Interviewer: A tryptophan stands out at this site, set in a helix near the N-terminus of the target, a VapC family toxin from a type II toxin-antitoxin system of a Euzebyaceae bacterium. The binder is a nanobody, numbered sequentially along its chain.

The target sequence is: MILLDTHTLLWWLAGGSPLGGEAVKRISSRQTRVLVSAVSVFEIETKRRLGRLRAPQGVVDAVTAEGFDLLVLDGAQAELAGALEWSHRDPFDRLLVAQSRLRAAPLLTADAHIIDFEATAIPAF

The starting nanobody is: QVQLVESGGGSVQAGGSLRLSCAASGVTSSIFDMGWFRQAPGKQREFVAAIDSDDGKTYYADSVKGRFTITRDNAKNTMYLQMDSLKPEDTAVYYCNALSADPDLGWQAYWGQGTQVTVSS

Predicted starting complex, target first:
Amino acid sequence: MILLDTHTLLWWLAGGSPLGGEAVKRISSRQTRVLVSAVSVFEIETKRRLGRLRAPQGVVDAVTAEGFDLLVLDGAQAELAGALEWSHRDPFDRLLVAQSRLRAAPLLTADAHIIDFEATAIPAF
Amino acid sequence: QVQLVESGGGSVQAGGSLRLSCAASGVTSSIFDMGWFRQAPGKQREFVAAIDSDDGKTYYADSVKGRFTITRDNAKNTMYLQMDSLKPEDTAVYYCNALSADPDLGWQAYWGQGTQVTVSS
């Protein structure tokens, strides 16, 4: 099973063309359970609200339509995210890494900060 | 629809600098992210950098981190890539990309036609 970071999710929803071949293979495999975090949903919706207007489909509906599973955020994950011995301060990235660890779901990401820090992270490109 | 036009490519000696521009037009209010990808002959396209249209958060490939800087001018709907300390391995066609939340079509990726960057030793 794998966890998508926010940008990887959006690139996939846009047809997958920016993503590398390994990322596409993993996300499209019927044997792979793909998780999407509520943290990513919040990040997307926050940015959408600040930008305007009508979105054609909500992110939760898009995730469900792809057959991906929505991962809730719990207190243990939030506690670990705050405690990570990592100088990277982005709260969304810290929460995603914590979820990846506690769910044993490798994080699929293009973010070099995450790839450098998290040994199980899978490059999206 | 979104149209993207790259400019600023060219030839430069190793250690030199170039600045790429990507001008967005059309339904630019639907743009969520913009970024740069590159493709060298015989290689797969690779991610270079991205910038969020709303909060300006930036993302870089490890191979360019510390050498390249992505910026955005929202008033001009233009994204820039400042490329410093260029190496021969940076030689590629550079493509501008926009990730859009289209109200009718959903999430869409738009691509420019590319601009050649050549770095000679």

What does the starting interface look like?

Designer: The tryptophan is W11, and it shares its helix with target H7, L10, L13 and A14. Binder F32, F47, L99 and W107 lie against this mostly nonpolar stretch, while binder D33 and Y59 hydrogen-bond to H7. Nearby, binder D52 and D55 form salt bridges with target K47. All structures and binding effects here are computed, and none has been checked by experiment. Each mutant is compared with the reference, the best design up to that point.

Interviewer: What comes of S29->G + P103->D, in CDR1 and CDR3?

Designer: Predicted binding is essentially unchanged, so the starting design remains the reference. Binder D103 forms a salt bridge with target R54, which the proline only grazed, and position 29 has no lasting contact either way. The pose shifts and binder K57 loses its salt bridge to target D90, so gains and losses may cancel.

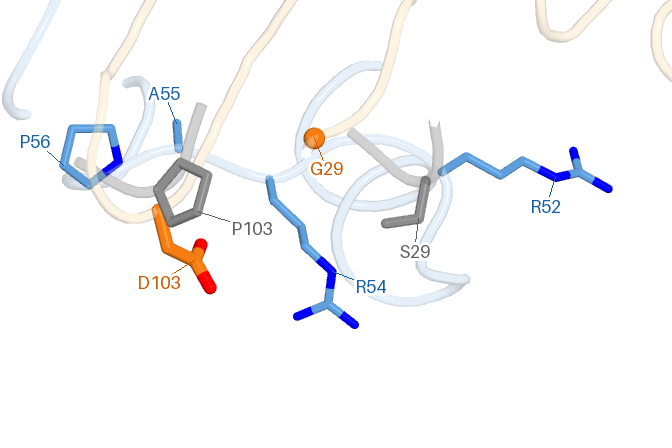
Binder P103->D and S29->G with target R52, R54, A55 and P56, showing old side chains in gray, new ones in orange and target residues in blue. Each close-up shows one of several predicted models, with close polar atoms joined by dashes; some don't hold up in repeat predictions, and the text doesn't count them.

Interviewer: And D33->S + Q108->G, in the same loops?

Designer: The pair is predicted to improve binding greatly and becomes the reference. Binder D33 gives up its hydrogen bond to target H7, and the serine just brushes W11. Position 108 hardly reaches target A14 before or after. The nanobody settles differently: its D52 now bonds to H7, S29 bonds to target R54, and F32 meets A14. That rearrangement may explain the gain, but neither substitution can be credited alone.

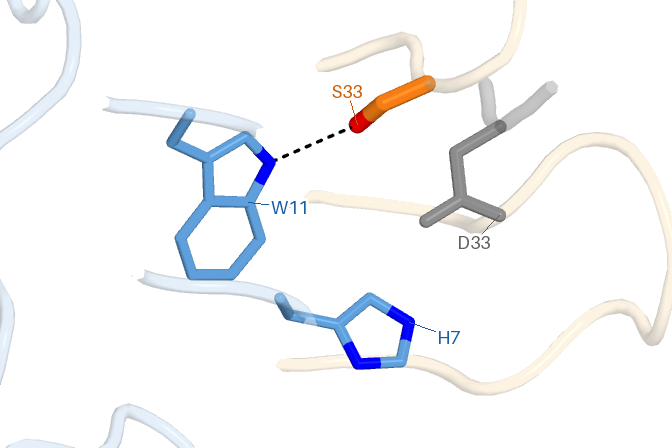
Binder D33->S with target H7 and W11.

Interviewer: What does L99->S do in CDR3?

Designer: The modelled interface improves, and the serine is carried forward. Binder L99 rested on target W11, A14 and P18, which serine scarcely touches. However, binder F32 and S33 now pack against W11 and binder D54 pairs with target R52, though S29 loses its bond to R54. A smaller residue probably lets its neighbours close in on the helix.

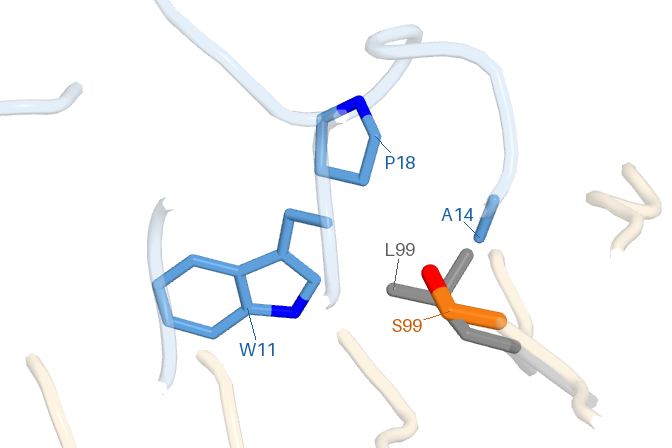
Binder L99->S with target W11, A14 and P18.

Interviewer: How does Y59->W fare in CDR2?

Designer: It is predicted to bind about as well, and the tyrosine stays. Both rings lie against target W11 and A110, with tryptophan trading F125 for H7. Binder D52 also gains a salt bridge to target K47, without evident benefit. There seems to be room for either aromatic.

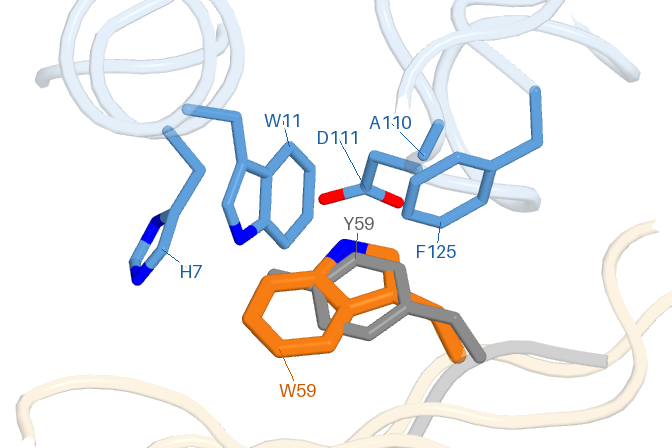
Binder Y59->W with target H7, W11, A110, D111 and F125.

Interviewer: What about G108->K in CDR3?

Designer: Expected affinity hardly moves, so the reference keeps its glycine. Like glycine, the lysine only skims target A14, and it finds no charged partner. Binder W107 slips off A14 at no apparent cost.

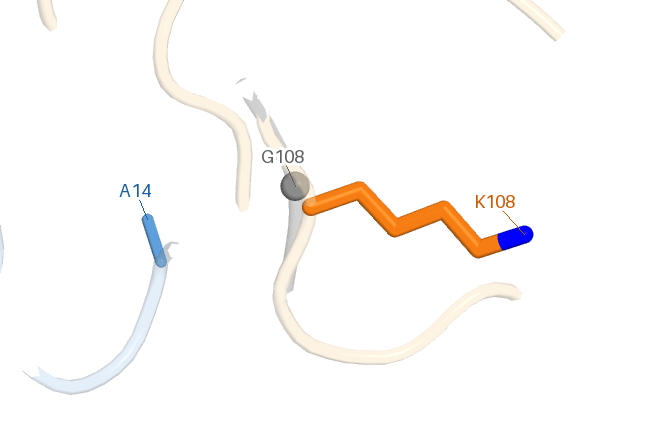
Binder G108->K with target A14.

Interviewer: How does S29->D + S33->T in CDR1 compare?

Designer: This mutant is expected to enhance affinity, and it becomes the reference. Binder S29 was only in glancing contact with target R54, whereas aspartate packs against it and forms a salt bridge. Binder T33 keeps the hydrogen bond and packing that serine had with target W11. The new charge pair is a plausible cause, though the threonine's added methyl may contribute.

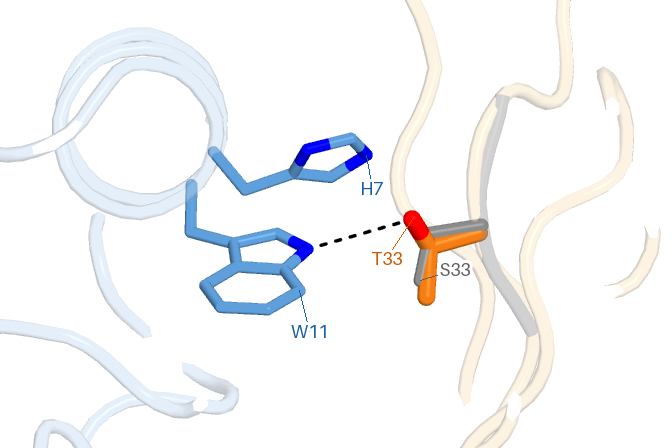
Binder S33->T with target H7 and W11.

Interviewer: What happens with D52->Y in CDR2?

Designer: It is predicted to impair binding and is dropped. Binder D52 both touches target H7 and hydrogen-bonds to it, while tyrosine keeps only the packing. Binder Y59 picks up a bond to H7, apparently without compensating. A compact carboxylate seems better placed to meet this histidine.

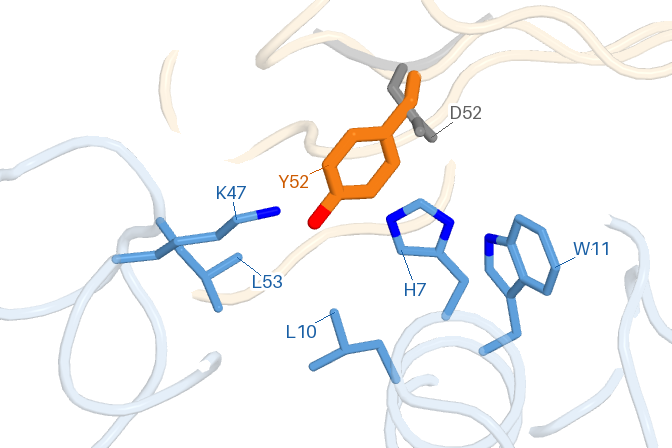
Binder D52->Y with target H7, L10, W11, K47 and L53.

Interviewer: And D54->E, in the same loop?

Designer: The modelled interface deteriorates, so aspartate stays. Glutamate preserves the salt bridges to target K47 and R52, so those contacts don't explain the result. Binder D52 stops packing on target H7, which may mean that the longer side chain nudges CDR2.

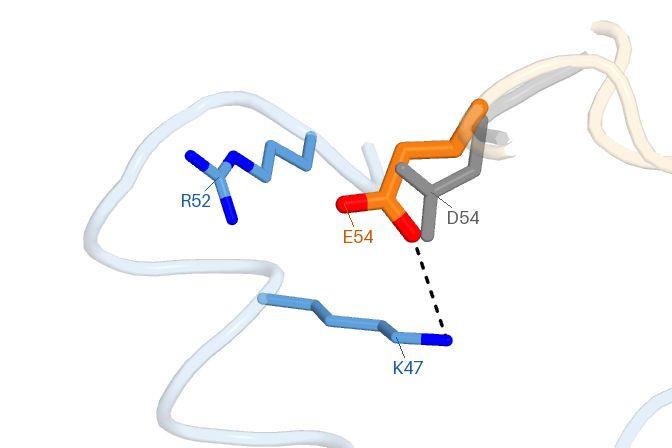
Binder D54->E with target K47 and R52.

Interviewer: What is the effect of W107->M in CDR3?

Designer: It is expected to reduce affinity, and the reference stands. Binder W107 spans target L10, L13 and A14 on the helix and A55 and P56 in a loop. Methionine holds the helix but loses the loop, and binder D52 again stops packing on target H7. A narrow, flexible chain probably cannot cover what the broad indole ring does.

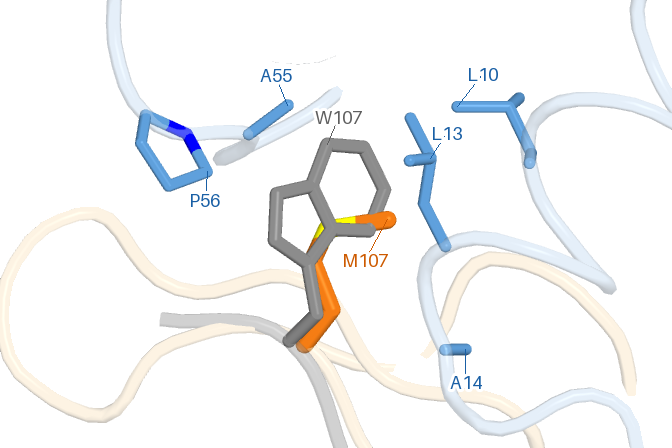
Binder W107->M with target L10, L13, A14, A55 and P56.

Interviewer: Where does F32->M + S99->T, in CDR1 and CDR3, come out?

Designer: The mutant is predicted to bind much worse, and neither substitution is kept. Binder M32 retains target L10 and L53 but loses the phenylalanine's contacts with W11 and A14. Binder T99 presses on target A14 and P18, which serine only brushed. Lost aromatic packing, crowding at 99, or both could be responsible.

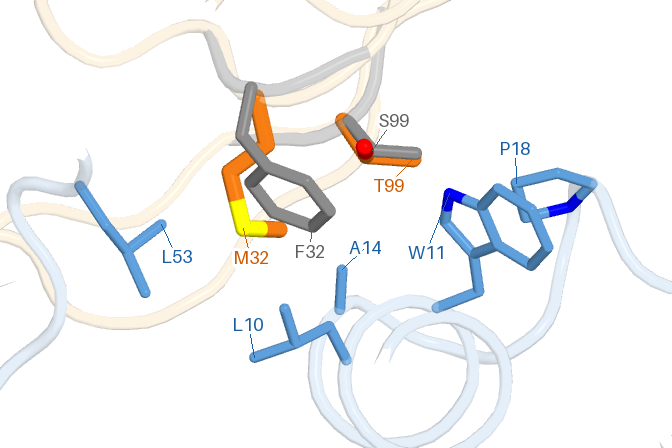
Binder F32->M and S99->T with target L10, W11, A14, P18 and L53.

Interviewer: What does the model make of Y59->D?

Designer: The modelled interface deteriorates sharply, so tyrosine remains. The ring's packing on target W11 and A110 disappears, and the aspartate sits close to target D111. Uncovering that surface while bringing like charges together is the likely problem.

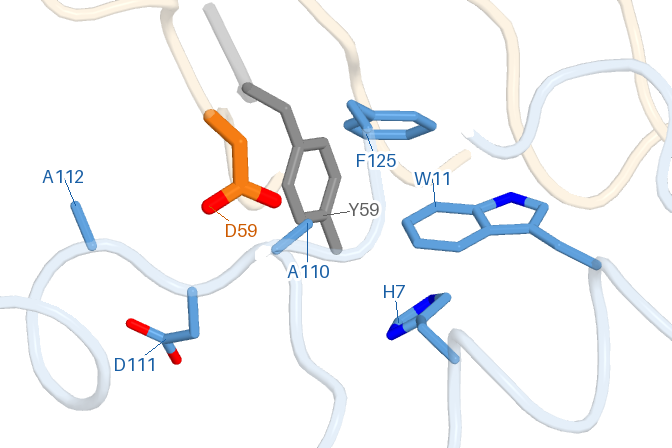
Binder Y59->D with target H7, W11, A110, D111, A112 and F125.

Interviewer: And S99->D on its own?

Designer: It is predicted to impair binding severely and is set aside. Aspartate makes closer contact with target W11 and A14 than serine does, but these neighbours offer no positive charge. Shielding an unpaired carboxylate from water is costly, which may outweigh the extra contact.

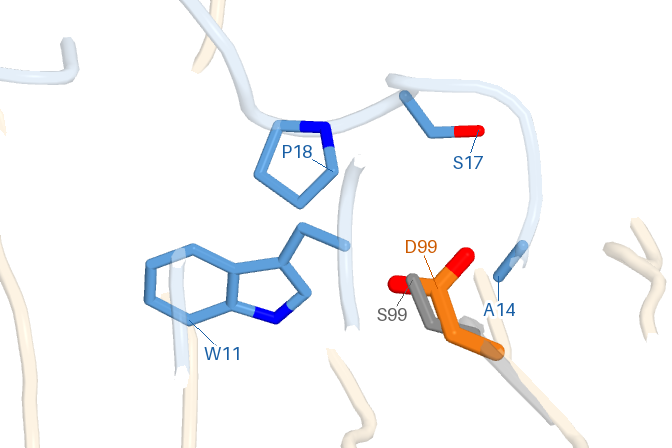
Binder S99->D with target W11, A14, S17 and P18.

Interviewer: What about S30->T + Y59->R, in CDR1 and CDR2?

Designer: Predicted binding stays about level, and the reference is unchanged. Binder position 30 only grazes target R54 with either residue. Binder R59 maintains the packing on target W11 and A110 and adds H7. Its long chain and flat tip can apparently stand in for a ring.

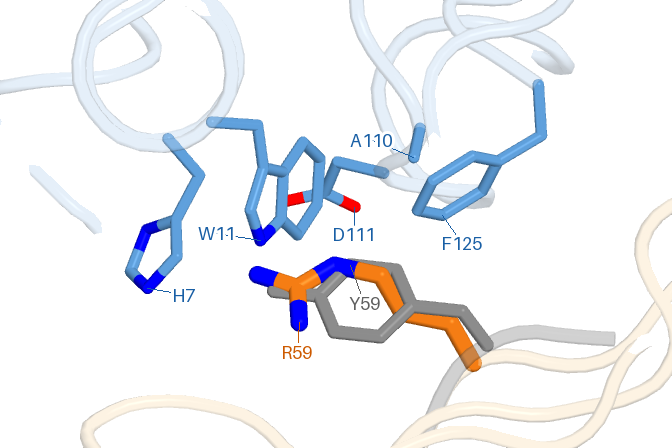
Binder Y59->R with target H7, W11, A110, D111 and F125.

Interviewer: How does W107->S turn out?

Designer: A large drop in affinity is expected, so tryptophan stays. Serine makes no lasting contact with the target. The effect also spreads along CDR3: binder D102 loses its backbone hydrogen bond to target R54, and P103 lifts off that arginine, although binder S30 and D102 now lean on it. Together with the methionine result, this suggests that predicted binding tracks how much of the patch is covered.

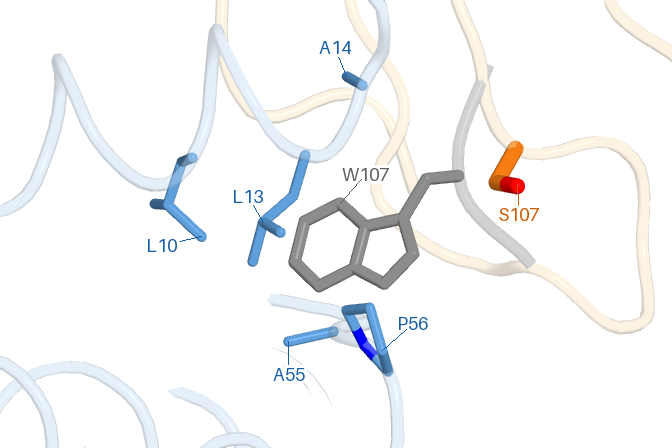
Binder W107->S with target L10, L13, A14, A55 and P56.

Interviewer: What follows from K57->L + A109->L, in CDR2 and CDR3?

Designer: Binding is predicted to be far worse, and both are discarded. Binder K57 had a salt bridge to target D111, whereas leucine finds no steady partner. Binder L109 packs against target G15 and S17, where alanine hardly met the surface. The lost charge pair may matter, as may the added bulk, and this mutant cannot separate them.

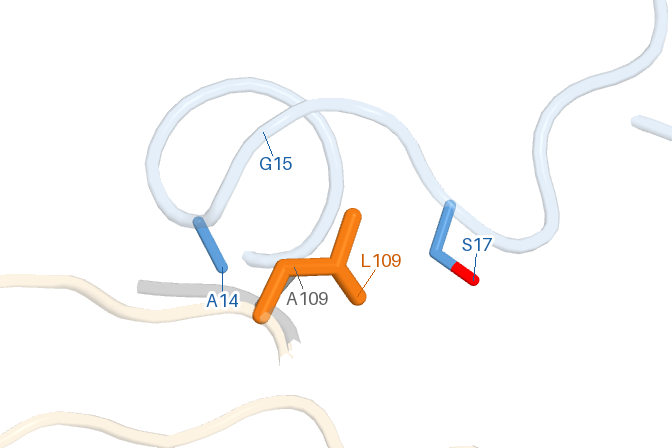
Binder A109->L with target A14, G15 and S17.

Interviewer: And D54->N?

Designer: The modelled interface deteriorates, leaving the reference as it is. Asparagine still packs on target R52 and hydrogen-bonds to its backbone, but the salt bridges to K47 and R52 are gone. Binder D52 also loses its packing on target H7. Since glutamate fell short too, position 54 seems to need both the charge and the short reach.

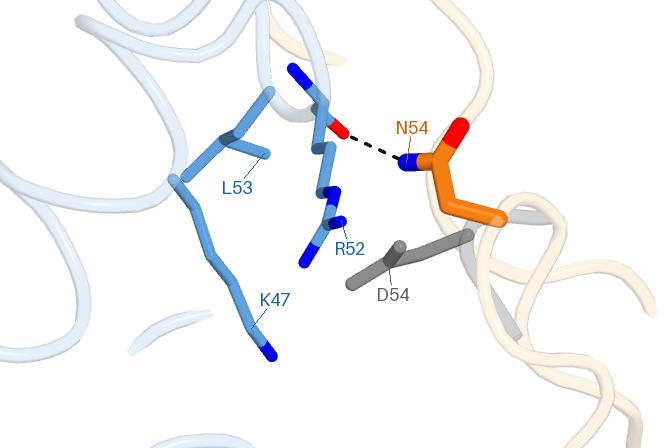
Binder D54->N with target K47, R52 and L53.

Interviewer: What does K57->S + G108->R give?

Designer: The pair is expected to reduce affinity and is not retained. Binder S57 cannot replace the salt bridge to target D111. Binder R108 only skims target A14, and W107 loses contact with that alanine. Lysine at 108 did the same without a predicted penalty, so suspicion falls on position 57, though it is not changed alone.

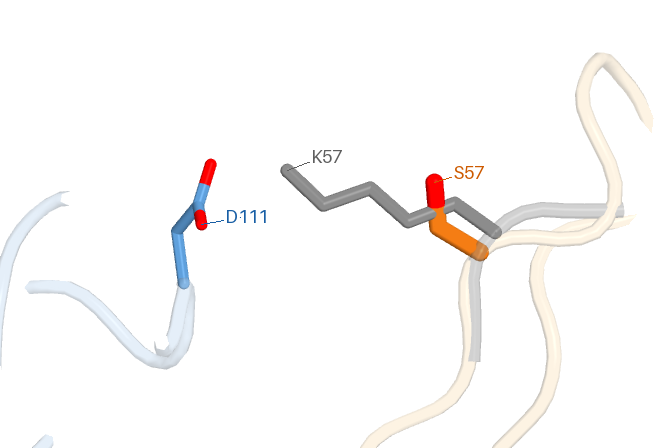
Binder K57->S with target D111.

Interviewer: How about F32->Y + A109->G?

Designer: This mutant is predicted to bind worse, so the reference holds. Binder Y32 hydrogen-bonds to the backbone of target L10 but no longer packs on W11 or A14. Binder G109 gains a backbone hydrogen bond with A14, while W107 loses its contact there. The new bonds apparently do not repay the lost packing, though either substitution could be the cause.

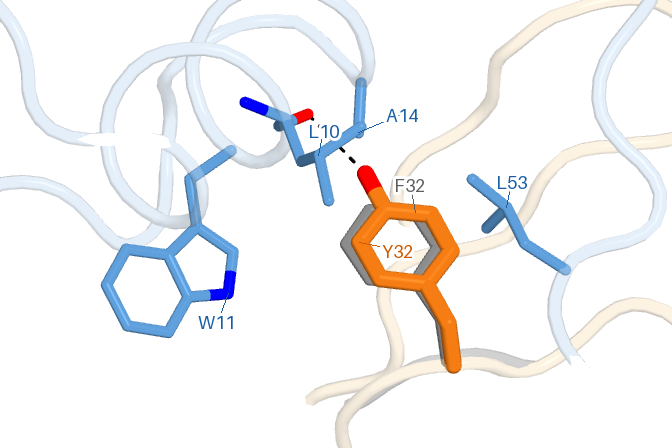
Binder F32->Y with target L10, W11, A14 and L53.

Interviewer: Which design comes out best overall?

Designer: The one carrying S29->D + D33->T + L99->S + Q108->G relative to the start. It is predicted to bind far better than the starting nanobody, and its interface is modelled with confidence.

Its sequence is: QVQLVESGGGSVQAGGSLRLSCAASGVTDSIFTMGWFRQAPGKQREFVAAIDSDDGKTYYADSVKGRFTITRDNAKNTMYLQMDSLKPEDTAVYYCNASSADPDLGWGAYWGQGTQVTVSS

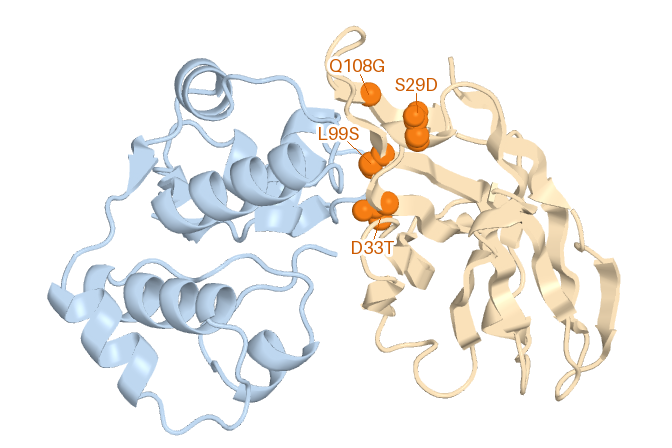
The final complex, with the target in pale blue, the binder in pale orange and side chains that differ from the start as orange spheres.

Interviewer: So what does this target want from a binder?

Designer: The predictions favor broad nonpolar coverage of the W11 helix. Binder W107 bridges that helix and target A55 and P56, and smaller replacements do worse in the models. Binder F32 covers target L10, W11, A14 and L53, although the case for it rests on paired substitutions. Position 59 suits a large side chain lying on target W11 and A110, whether tyrosine, tryptophan or arginine. Small, neutral residues are favored close to the helix: serine at binder 99, and threonine or serine at 33.

Around that core, the predictions favor matched polar partners: binder D52 for target H7, and D54 for target K47 and R52. With less direct evidence, they also favor binder D29 for target R54 and binder K57 for target D111. They argue against an acid at binder 59 or 99, a leucine at 99, a tyrosine at 52, and lengthening or neutralizing the aspartate at 54.